Biochemist: The target is an aminopeptidase from Weeksellaceae, and the site is a patch of strands and loops rich in aromatic residues.

Its sequence is: MTKIIKIFFFFLLLSVNAQRIEHDTLSEKVTDIEGIIINDADYEKVDYSFALKKEINFRLKSVNPNVNFEIGLKFNNNLEKNGIIRNVILFLHKTDSQDNLTDLEINFYRMDSLTGKPLEKLNKYQIIYVPQNKKRTEAKINVEKYRIPFLKEGVLVTVKWLPTKNHDYSVGPALRFTNYKEKLTYTRYNNDASKWGFGPNFSKKNNLYTNAMIGLEVYIKRKK

The starting design, a 63-residue minibinder, is: LNLYEIVKKEFPGLSVFIFKPKEKDGKIYIYFVTYKESDTDNYKEFKLIVNKKGEKISLTQLK

This is the structural model for those sequences.
């Protein structure tokens, strides 16, 4: 089952990571001439994190996966240069003892510079994280092989809980939440692209907003 | 059952955020909040009870 994929994976000069990705089949081969070379001279590593202070200990304990609930955090590109996403960090917590764990799907969306709303998905392939049953996990998920752009307009990084075999109404792991001075968290249901919107603000403090705890590490193109 | 569609049917003009449902005695207890997208600070909290067919038994505002 070979499929031609228009993917611009590229050879890494200093840290060889040659892989090709096939759209209809799983592939690790590099096939696109327009690929991006990751070179320390050309790219700077930048880390983003919302692992903020303990001002709110609110977390989403359990999720109903059968409604395709998707929640994400907007990352502004404060250097205003395009980059490449390296790692997603999910701040997870042990779920309710009655709930099974389920796999998490990670997605990335372009942001509309005019409306601030999420647009099309940036990742061509499904990205799955299999959670551990631990009290606390800072799950670092390497996504370099998917060549996901960190756009000047910013990117929404999302988590979706996948359905279980038994169609459980309630699954884990729990996603942690925190306070922040901006509304950066978007939610939707039923995969409805027209229904992205801000989540409710559970913060009790003035000028703070409830946000998902998601971290991001990127490569940013250096100045010439 | 699509619990999001059931809740949206009751509040078609509002944003919703659905918490963990509970199943008890052949009923589904759906806890959620409603709010305007322009006013995320002012949410209302509800409990919706439906039968296994998704038919409304009761809808109560909690907060």
């Amino acid at each position: 089952m070979t499929k031609i994929i228009k993917i611009f994976f590229f050879f890494l000069l200093l840290s060889v990571n040659a892989q090709r990705i096939e759209h209809d089949t799983l592939s690790e081969k590099v096939t696109d001439i327009e690929g991006i070379i990751i070179n320390d001279a050309d790219y700077e590593k930048v880390d983003y994190s919302f692992a903020l202070k303990k001002e709110i200990n609110f977390r989403l304990k359990s999720v109903n996966p059968n409604v395709n609930f998707e929640i994400g955090l907007k990352f502004n590109n404060n250097l205003e240069k395009n980059g490449i996403i390296r790692n997603v960090i999910l701040f997870l917590h042990k779920t309710d003892s009655q709930d099974n764990l389920t796999d998490l799907e990670i997605n990335f969306y372009r942001m509309d510079s005019l409306t601030g709303k999420p647009l099309e998905k940036l990742n061509k392939y499904q990205i799955i994280y299999v959670p551990q049953n631990k009290k606390r996990t800072e799950a670092k998920i390497n996504v370099e092989k998917y060549r996901i752009p960190f756009l000047k307009e910013g990117v929404l990084v999302t988590v979706k809980w996948l359905p279980t075999k038994n169609h459980d109404y309630s699954v884990g792991p729990a996603l942690r939440f925190t306070n922040y001075k901006e509304k950066l968290t978007y939610t939707r249901y039923n995969n409805d692209a027209s229904k992205w919107g801000f989540g409710p603000n559970f913060s009790k403090k003035n000028n703070l907003y409830t946000n998902a705890m998601i971290g991001l590490e990127v490569y940013i193109k250096r100045k010439k | 059952l699509n619990l999001y569609e059931i809740v949206k049917k009751e509040f078609p003009g509002l944003s919703v955020f659905i918490f963990k449902p509970k199943e008890k005695d052949g009923k589904i207890y759906i806890y959620f909040v409603t709010y305007k997208e322009s006013d995320t600070d002012n949410y209302k909290e509800f409990k919706l009870i439906v039968n296994k067919k998704g038919e409304k038994i009761s809808l109560t505002q909690l907060k």

Structural biologist: All the structures and binding effects we discuss are computed predictions, not experimental findings. Each round edits the binder, working from the best design so far.

Biochemist: Round 1 makes F17->T and I18->W in the binder's first strand. F17 sits among target L60, F69, T187 and P200, while I18 touches target Y189 and makes a backbone hydrogen bond to it. Is the pair likely to harm binding?

Structural biologist: Yes, it is predicted to be very harmful, so the starting design stays. The variant cannot be placed reliably, leaving its contacts unknown. Threonine may underfill a hydrophobic patch, or tryptophan may crowd its neighbours.

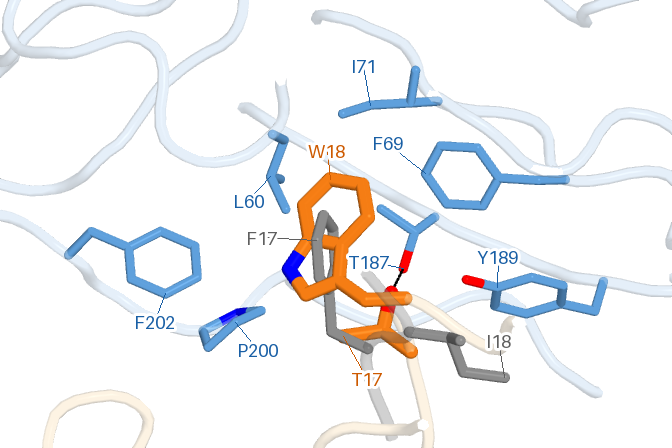
F17->T and I18->W near target L60, F69, Y189 and P200, with old side chains gray, new ones orange and target residues blue. These views use one predicted model apiece and draw its polar contacts as dashes; the text follows the consensus of the predictions, so the two can differ.

Biochemist: Round 2 pairs Y4->R with I18->S. Both old residues touch target Y189, and Y4, in the binder's helix, also meets target V67. Is binding lost?

Structural biologist: Yes, predicted binding declines sharply, and neither edit is kept. No dependable bound arrangement emerges. Polar replacements plausibly suit this valine and tyrosine surface poorly, though either edit could be responsible.

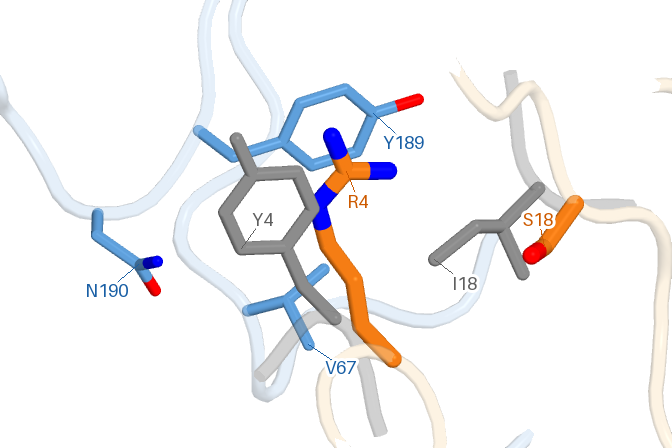
Y4->R and I18->S beside target V67, Y189 and N190.

Biochemist: Round 3 tries Y4->L at that same surface, plus E23->V, where the glutamate rests against target Y169. Should I prioritize this when choosing binders to make?

Structural biologist: No, deprioritize it; modelled binding falls. Both new residues keep their partners, but binder N2 and E5 lose hydrogen bonds to target N190, and binder I18 no longer nestles against target Y189. The helix may sit less well.

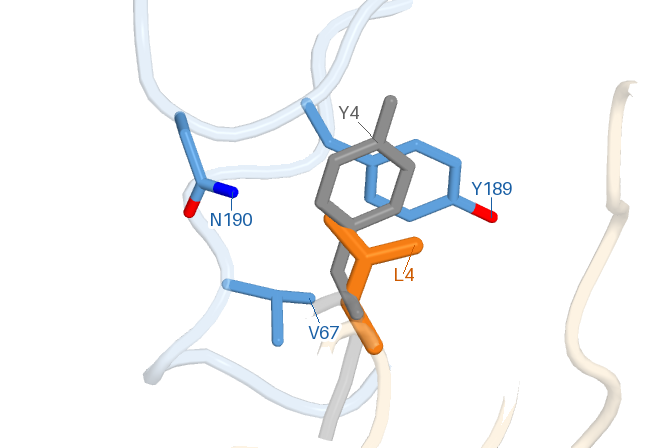
Y4->L with target V67, Y189 and N190.

Biochemist: Round 4 brings L3->F in the helix and P21->I in the first strand. Both old residues contact target Y169. Are these likely to be harmful?

Structural biologist: No, they are predicted to be beneficial, and this becomes the best design so far. Both now reach target N64 as well, and the backbone of I21 hydrogen-bonds to target S62 and S170. Binder F19 also gains a backbone bond with target K61. Replacing proline frees a backbone NH, which may improve strand pairing, although the larger F3 could contribute too.

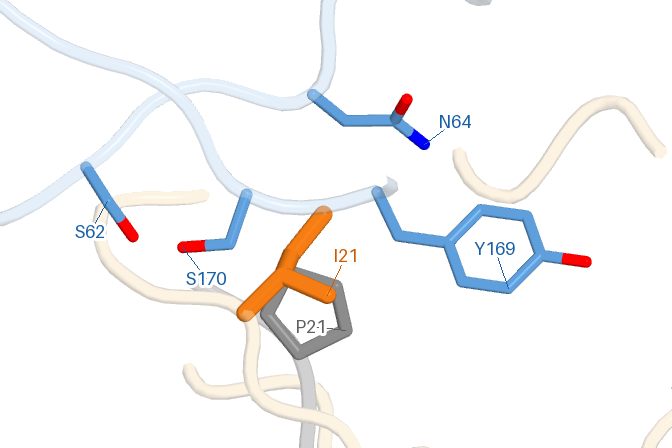
P21->I among target S62, N64, Y169 and S170.

Biochemist: Round 5 changes that isoleucine, I21->D, along with E23->K. Both positions lie against target Y169. Does binding decline?

Structural biologist: Yes, steeply in the prediction, so both edits are dropped. There is no trustworthy pose to inspect. Burying aspartate in place of isoleucine is probably costly, but the charge reversal at 23 may also matter.

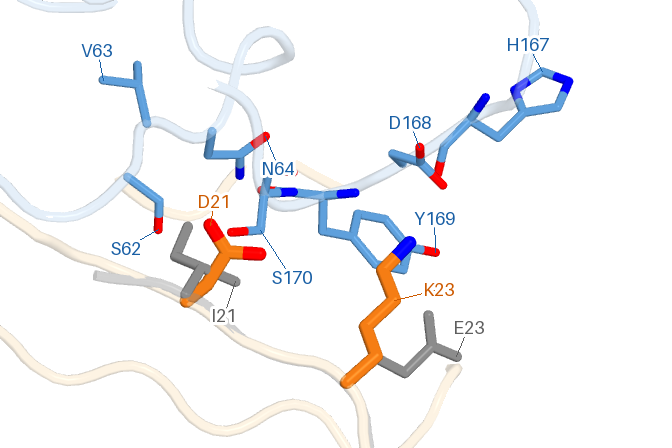
I21->D and E23->K, laid onto the earlier design's pose, near target S62, N64, Y169 and S170.

Biochemist: Round 6 edits a binder loop with E37->Q and D41->S. E37 touches target G197 and F198, bonding to the latter's backbone, and D41 hydrogen-bonds to target N201. Is this one to prioritize?

Structural biologist: Yes, computed binding rises, and both edits carry forward. The new residues make the same contacts, while binder T40 loses a hydrogen bond to target K183, so contacts don't explain the gain. Shedding negative charge might make the loop easier to bury.

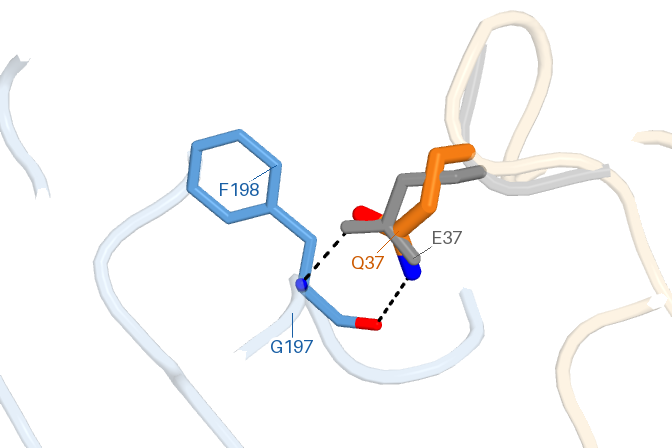
E37->Q beside target G197 and F198.

Biochemist: Round 7 has E5->S and V33->A. E5 hydrogen-bonds to target N190, and V33, in the second strand, touches target P200 and F202. Is harm likely?

Structural biologist: No, the prediction is neutral, and the best design so far stands. S5 has no lasting contact, and A33 keeps only target F202. The lost interactions appear dispensable.

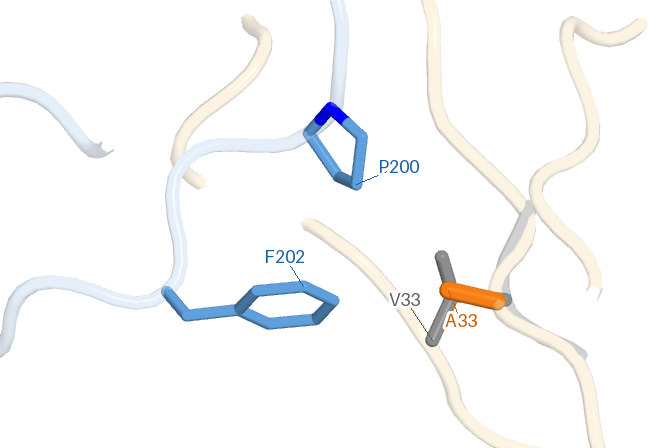
V33->A next to target P200 and F202.

Biochemist: Round 8 changes the same valine, V33->R, together with Y35->A. Y35 lies along target G199 and P200 and hydrogen-bonds to the backbone of target F198. Is binding lost here?

Structural biologist: Yes, the predicted loss is large, and the pair is discarded. R33 meets target F58 and F202, and A35 touches only F202. Binder F17 and F19 also pick up target F58, suggesting a shifted fit caused by the bulky arginine, the missing ring, or both.

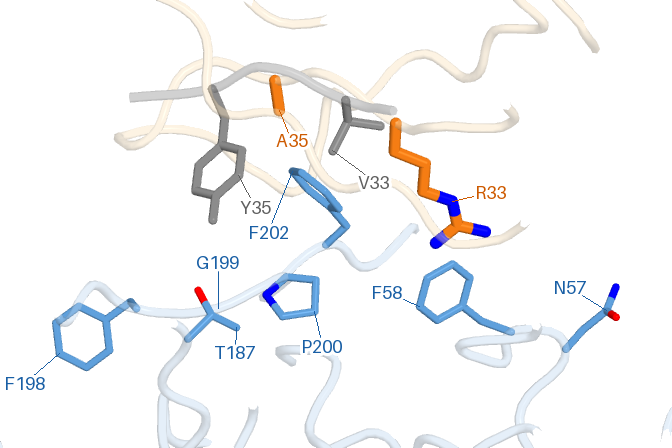
V33->R and Y35->A with target F58, F198, P200 and F202.

Biochemist: Round 9 combines N2->D and F19->L. N2 hydrogen-bonds to target N190. F19 touches target R59 and L60 and pairs backbones with target K61 and S62. Should I favor this variant?

Structural biologist: There is no particular reason to; expected binding is about unchanged, and it isn't kept. D2 retains the hydrogen bond and adds target V67, while L19 only grazes target L60 and F202. A gain and a loss could be cancelling.

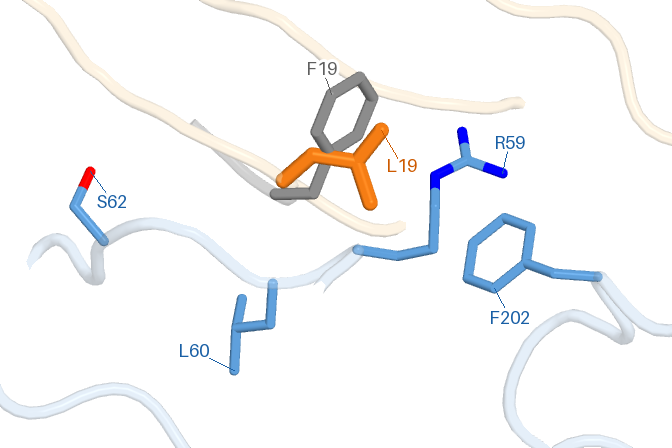
F19->L near target R59, L60, S62 and F202.

Biochemist: Round 10 makes F17->Y, F19->I and E23->Q. F17 currently contacts target F69, F177, T187, P200 and F202, F19 sits as just described, and E23 meets target Y169. Are they likely to hurt?

Structural biologist: No, they are modelled as neutral, and none is adopted. Y17 keeps those partners except F177, I19 merely brushes target L60 and N64, and Q23 stays against Y169. Position 17 seems to tolerate another aromatic ring.

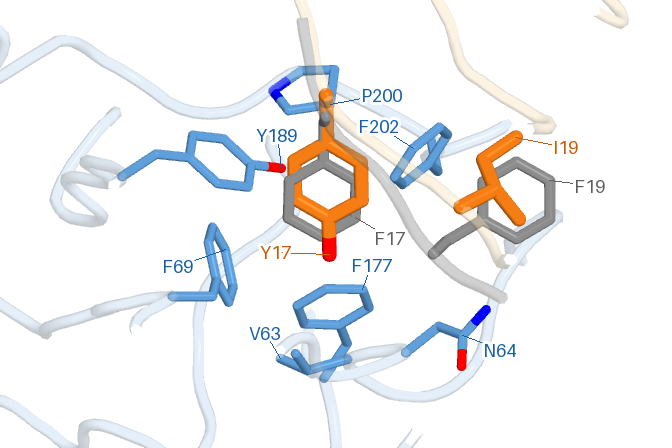
F17->Y and F19->I with target N64, F69, F177, P200 and F202.

Biochemist: Round 11 tries N2->D, S15->R and F19->Y. N2 bonds to target N190, S15 has no stable partner, and F19 runs along target R59 to S62. Do we lose binding?

Structural biologist: No, binding is predicted to improve, making this the best design so far. R15 hydrogen-bonds to target T187 and to the backbones of T187, K195, G197 and F198. D2 keeps its bond, and Y19 keeps target L60 and the backbone pairing. Arginine's long reach and hydrogen-bond donors suit backbone carbonyls, a plausible explanation, but no variant isolates that edit.

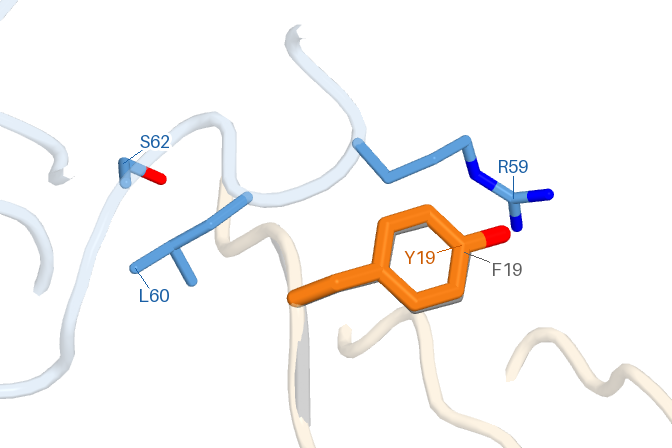
F19->Y alongside target R59, L60 and S62.

Biochemist: Round 12 puts F3->L and Y4->H in the helix. F3 touches target N64 and Y169, and Y4 touches target V67 and Y189. Does this deserve priority?

Structural biologist: No, predicted binding falls, so F3 and Y4 stay. L3 reaches only target Y169, H4 reaches only target Y189, and binder Y19 loses its backbone pairing. Smaller side chains probably span these surfaces less well.

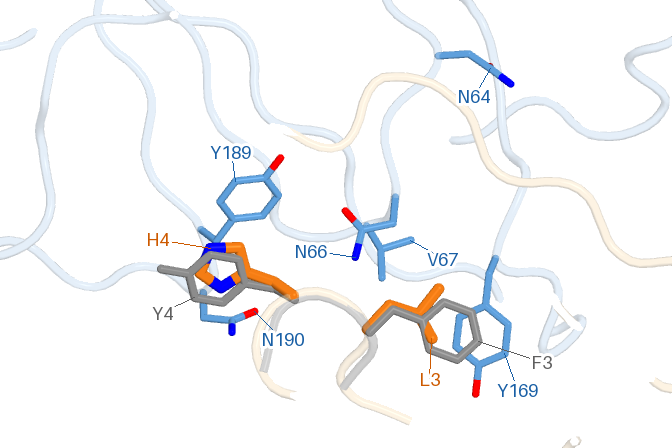
F3->L and Y4->H near target N64, V67, Y169 and Y189.

Biochemist: Round 13 has E23->Q, I28->V and Y35->A. E23 and I28 contact target Y169, while Y35 covers target F198 to P200 and bonds to the backbone there. Is this likely to be harmful?

Structural biologist: Yes, severely so in the prediction, and it is set aside. Q23 and V28 still touch Y169, but A35 has no persistent contact. Suspicion falls on losing the tyrosine, as in round 8, though that edit never appears alone.

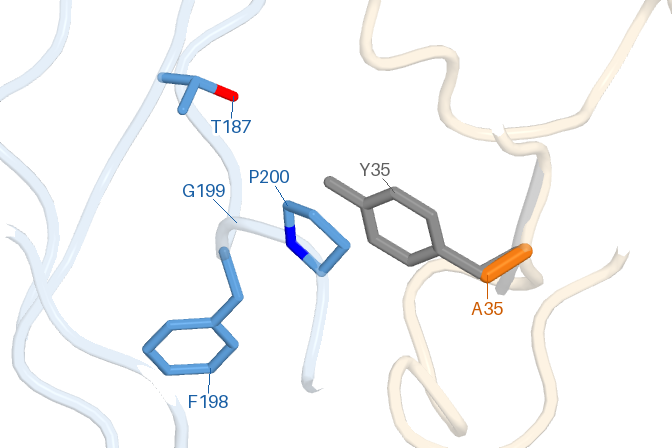
Y35->A with target T187, F198, G199 and P200.

Biochemist: Round 14 makes S41->A and E45->D. S41 hydrogen-bonds to target N201, and E45, in the third strand, forms a salt bridge with target R59. Is any binding lost?

Structural biologist: No, computed binding is roughly preserved, and the best design so far is unchanged. A41 still touches N201, and D45 keeps the salt bridge. The serine hydroxyl looks optional.

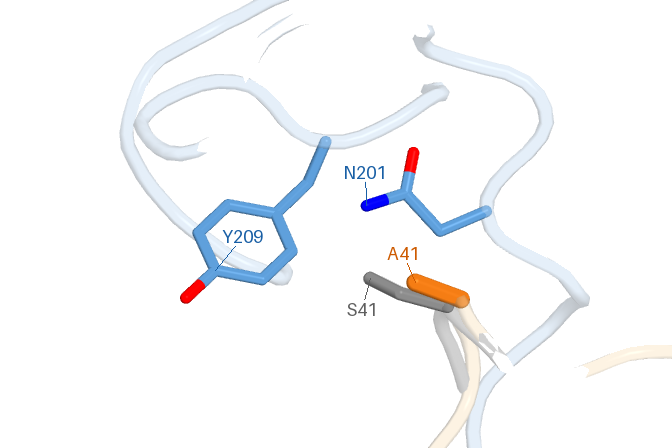
S41->A beside target N201 and Y209.

Biochemist: Round 15 pairs Y4->R with K47->M. Y4 rests on target V67 and Y189, and K47 has no regular target partner. Should I put this high on my list?

Structural biologist: No, leave it off; modelled binding drops. R4 keeps Y189 but loses V67, and M47 makes no lasting contact either. As with leucine and histidine, the likely lesson is that tyrosine's broad ring fits position 4 better.

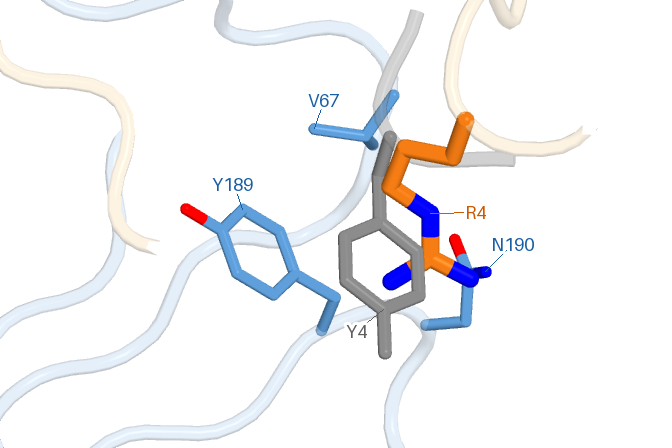
Y4->R near target V67, Y189 and N190.

Biochemist: Round 16 combines E23->D, V33->A and Y43->H. On the target, E23 touches Y169, V33 touches P200 and F202, and the binder's loop residue Y43 touches N201 and F202. Would these harm binding?

Structural biologist: No, the expected effect is neutral, and they aren't carried forward. D23 scarcely reaches Y169, A33 keeps F202, and H43 touches F202 while hydrogen-bonding to the backbone of N201. These positions appear forgiving of smaller residues.

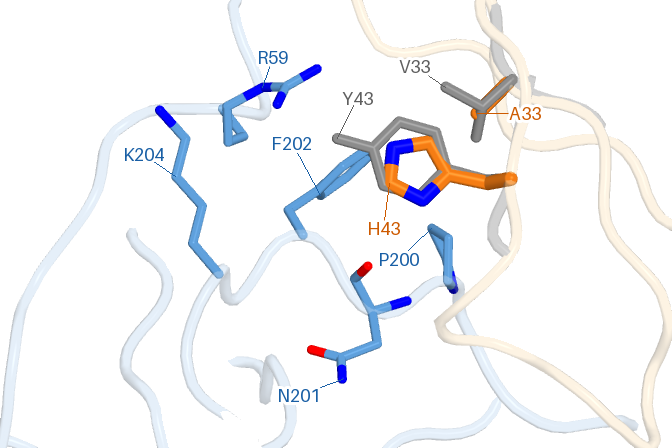
Y43->H and V33->A with target P200, N201 and F202.

Biochemist: Round 17 makes R15->Q and F17->N. R15 bonds to target T187 and the loop around G197, and F17 sits among target L60, F69, F177, T187, P200 and F202. Is binding lost with these?

Structural biologist: Yes, predicted binding declines greatly, and neither is kept. Q15 has no stable partner, N17 retains only target P200, and binder Y19 loses its backbone pairing. Glutamine may be too short, and asparagine too small and polar, but their effects can't be separated.

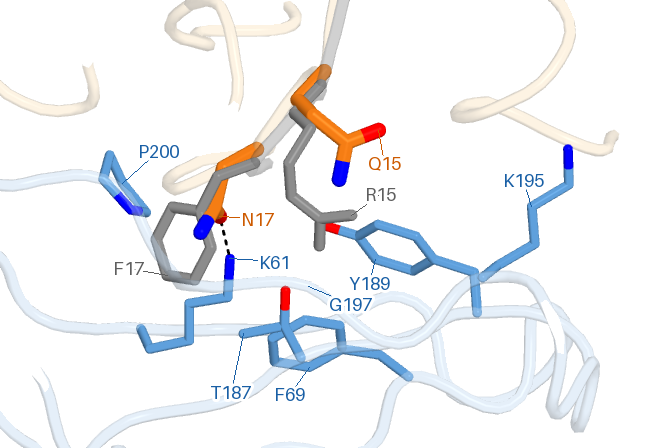
R15->Q and F17->N among target F69, T187, K195, G197 and P200.

Biochemist: Which design is best overall?

Structural biologist: The one from round 11, carrying N2->D, L3->F, S15->R, F19->Y, P21->I, E37->Q and D41->S. It is predicted to bind far better than the start, with a confidently modelled interface.

Its sequence is: LDFYEIVKKEFPGLRVFIYKIKEKDGKIYIYFVTYKQSDTSNYKEFKLIVNKKGEKISLTQLK

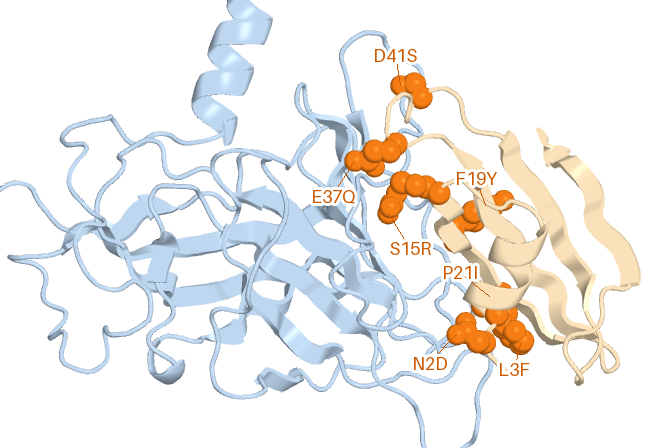
The whole final complex, with the target pale blue, the binder pale orange and side chains that differ from the start as orange spheres.

Biochemist: What does this target want from a binder?

Structural biologist: Since the edits come in groups, preferences at single positions are inferences. Along the binder's first strand, the predictions favor arginine at 15 to reach the target's backbone, an aromatic ring at 17 for the hydrophobic patch, and isoleucine at 18 and 21. An aromatic residue at 19 goes with backbone pairing, though leucine and isoleucine are tolerated.

Around that strand, they favor phenylalanine at 3 against target N64 and Y169, tyrosine at 4 across target V67 and Y189, tyrosine at 35 along target F198 to P200, and uncharged residues at 37 and 41. Binder positions 5, 23, 33, 43 and 45 accept modest changes.

The predictions argue against small polar residues at 17, replacing the tyrosines at 4 or 35, and putting aspartate at 21 or arginine at 33.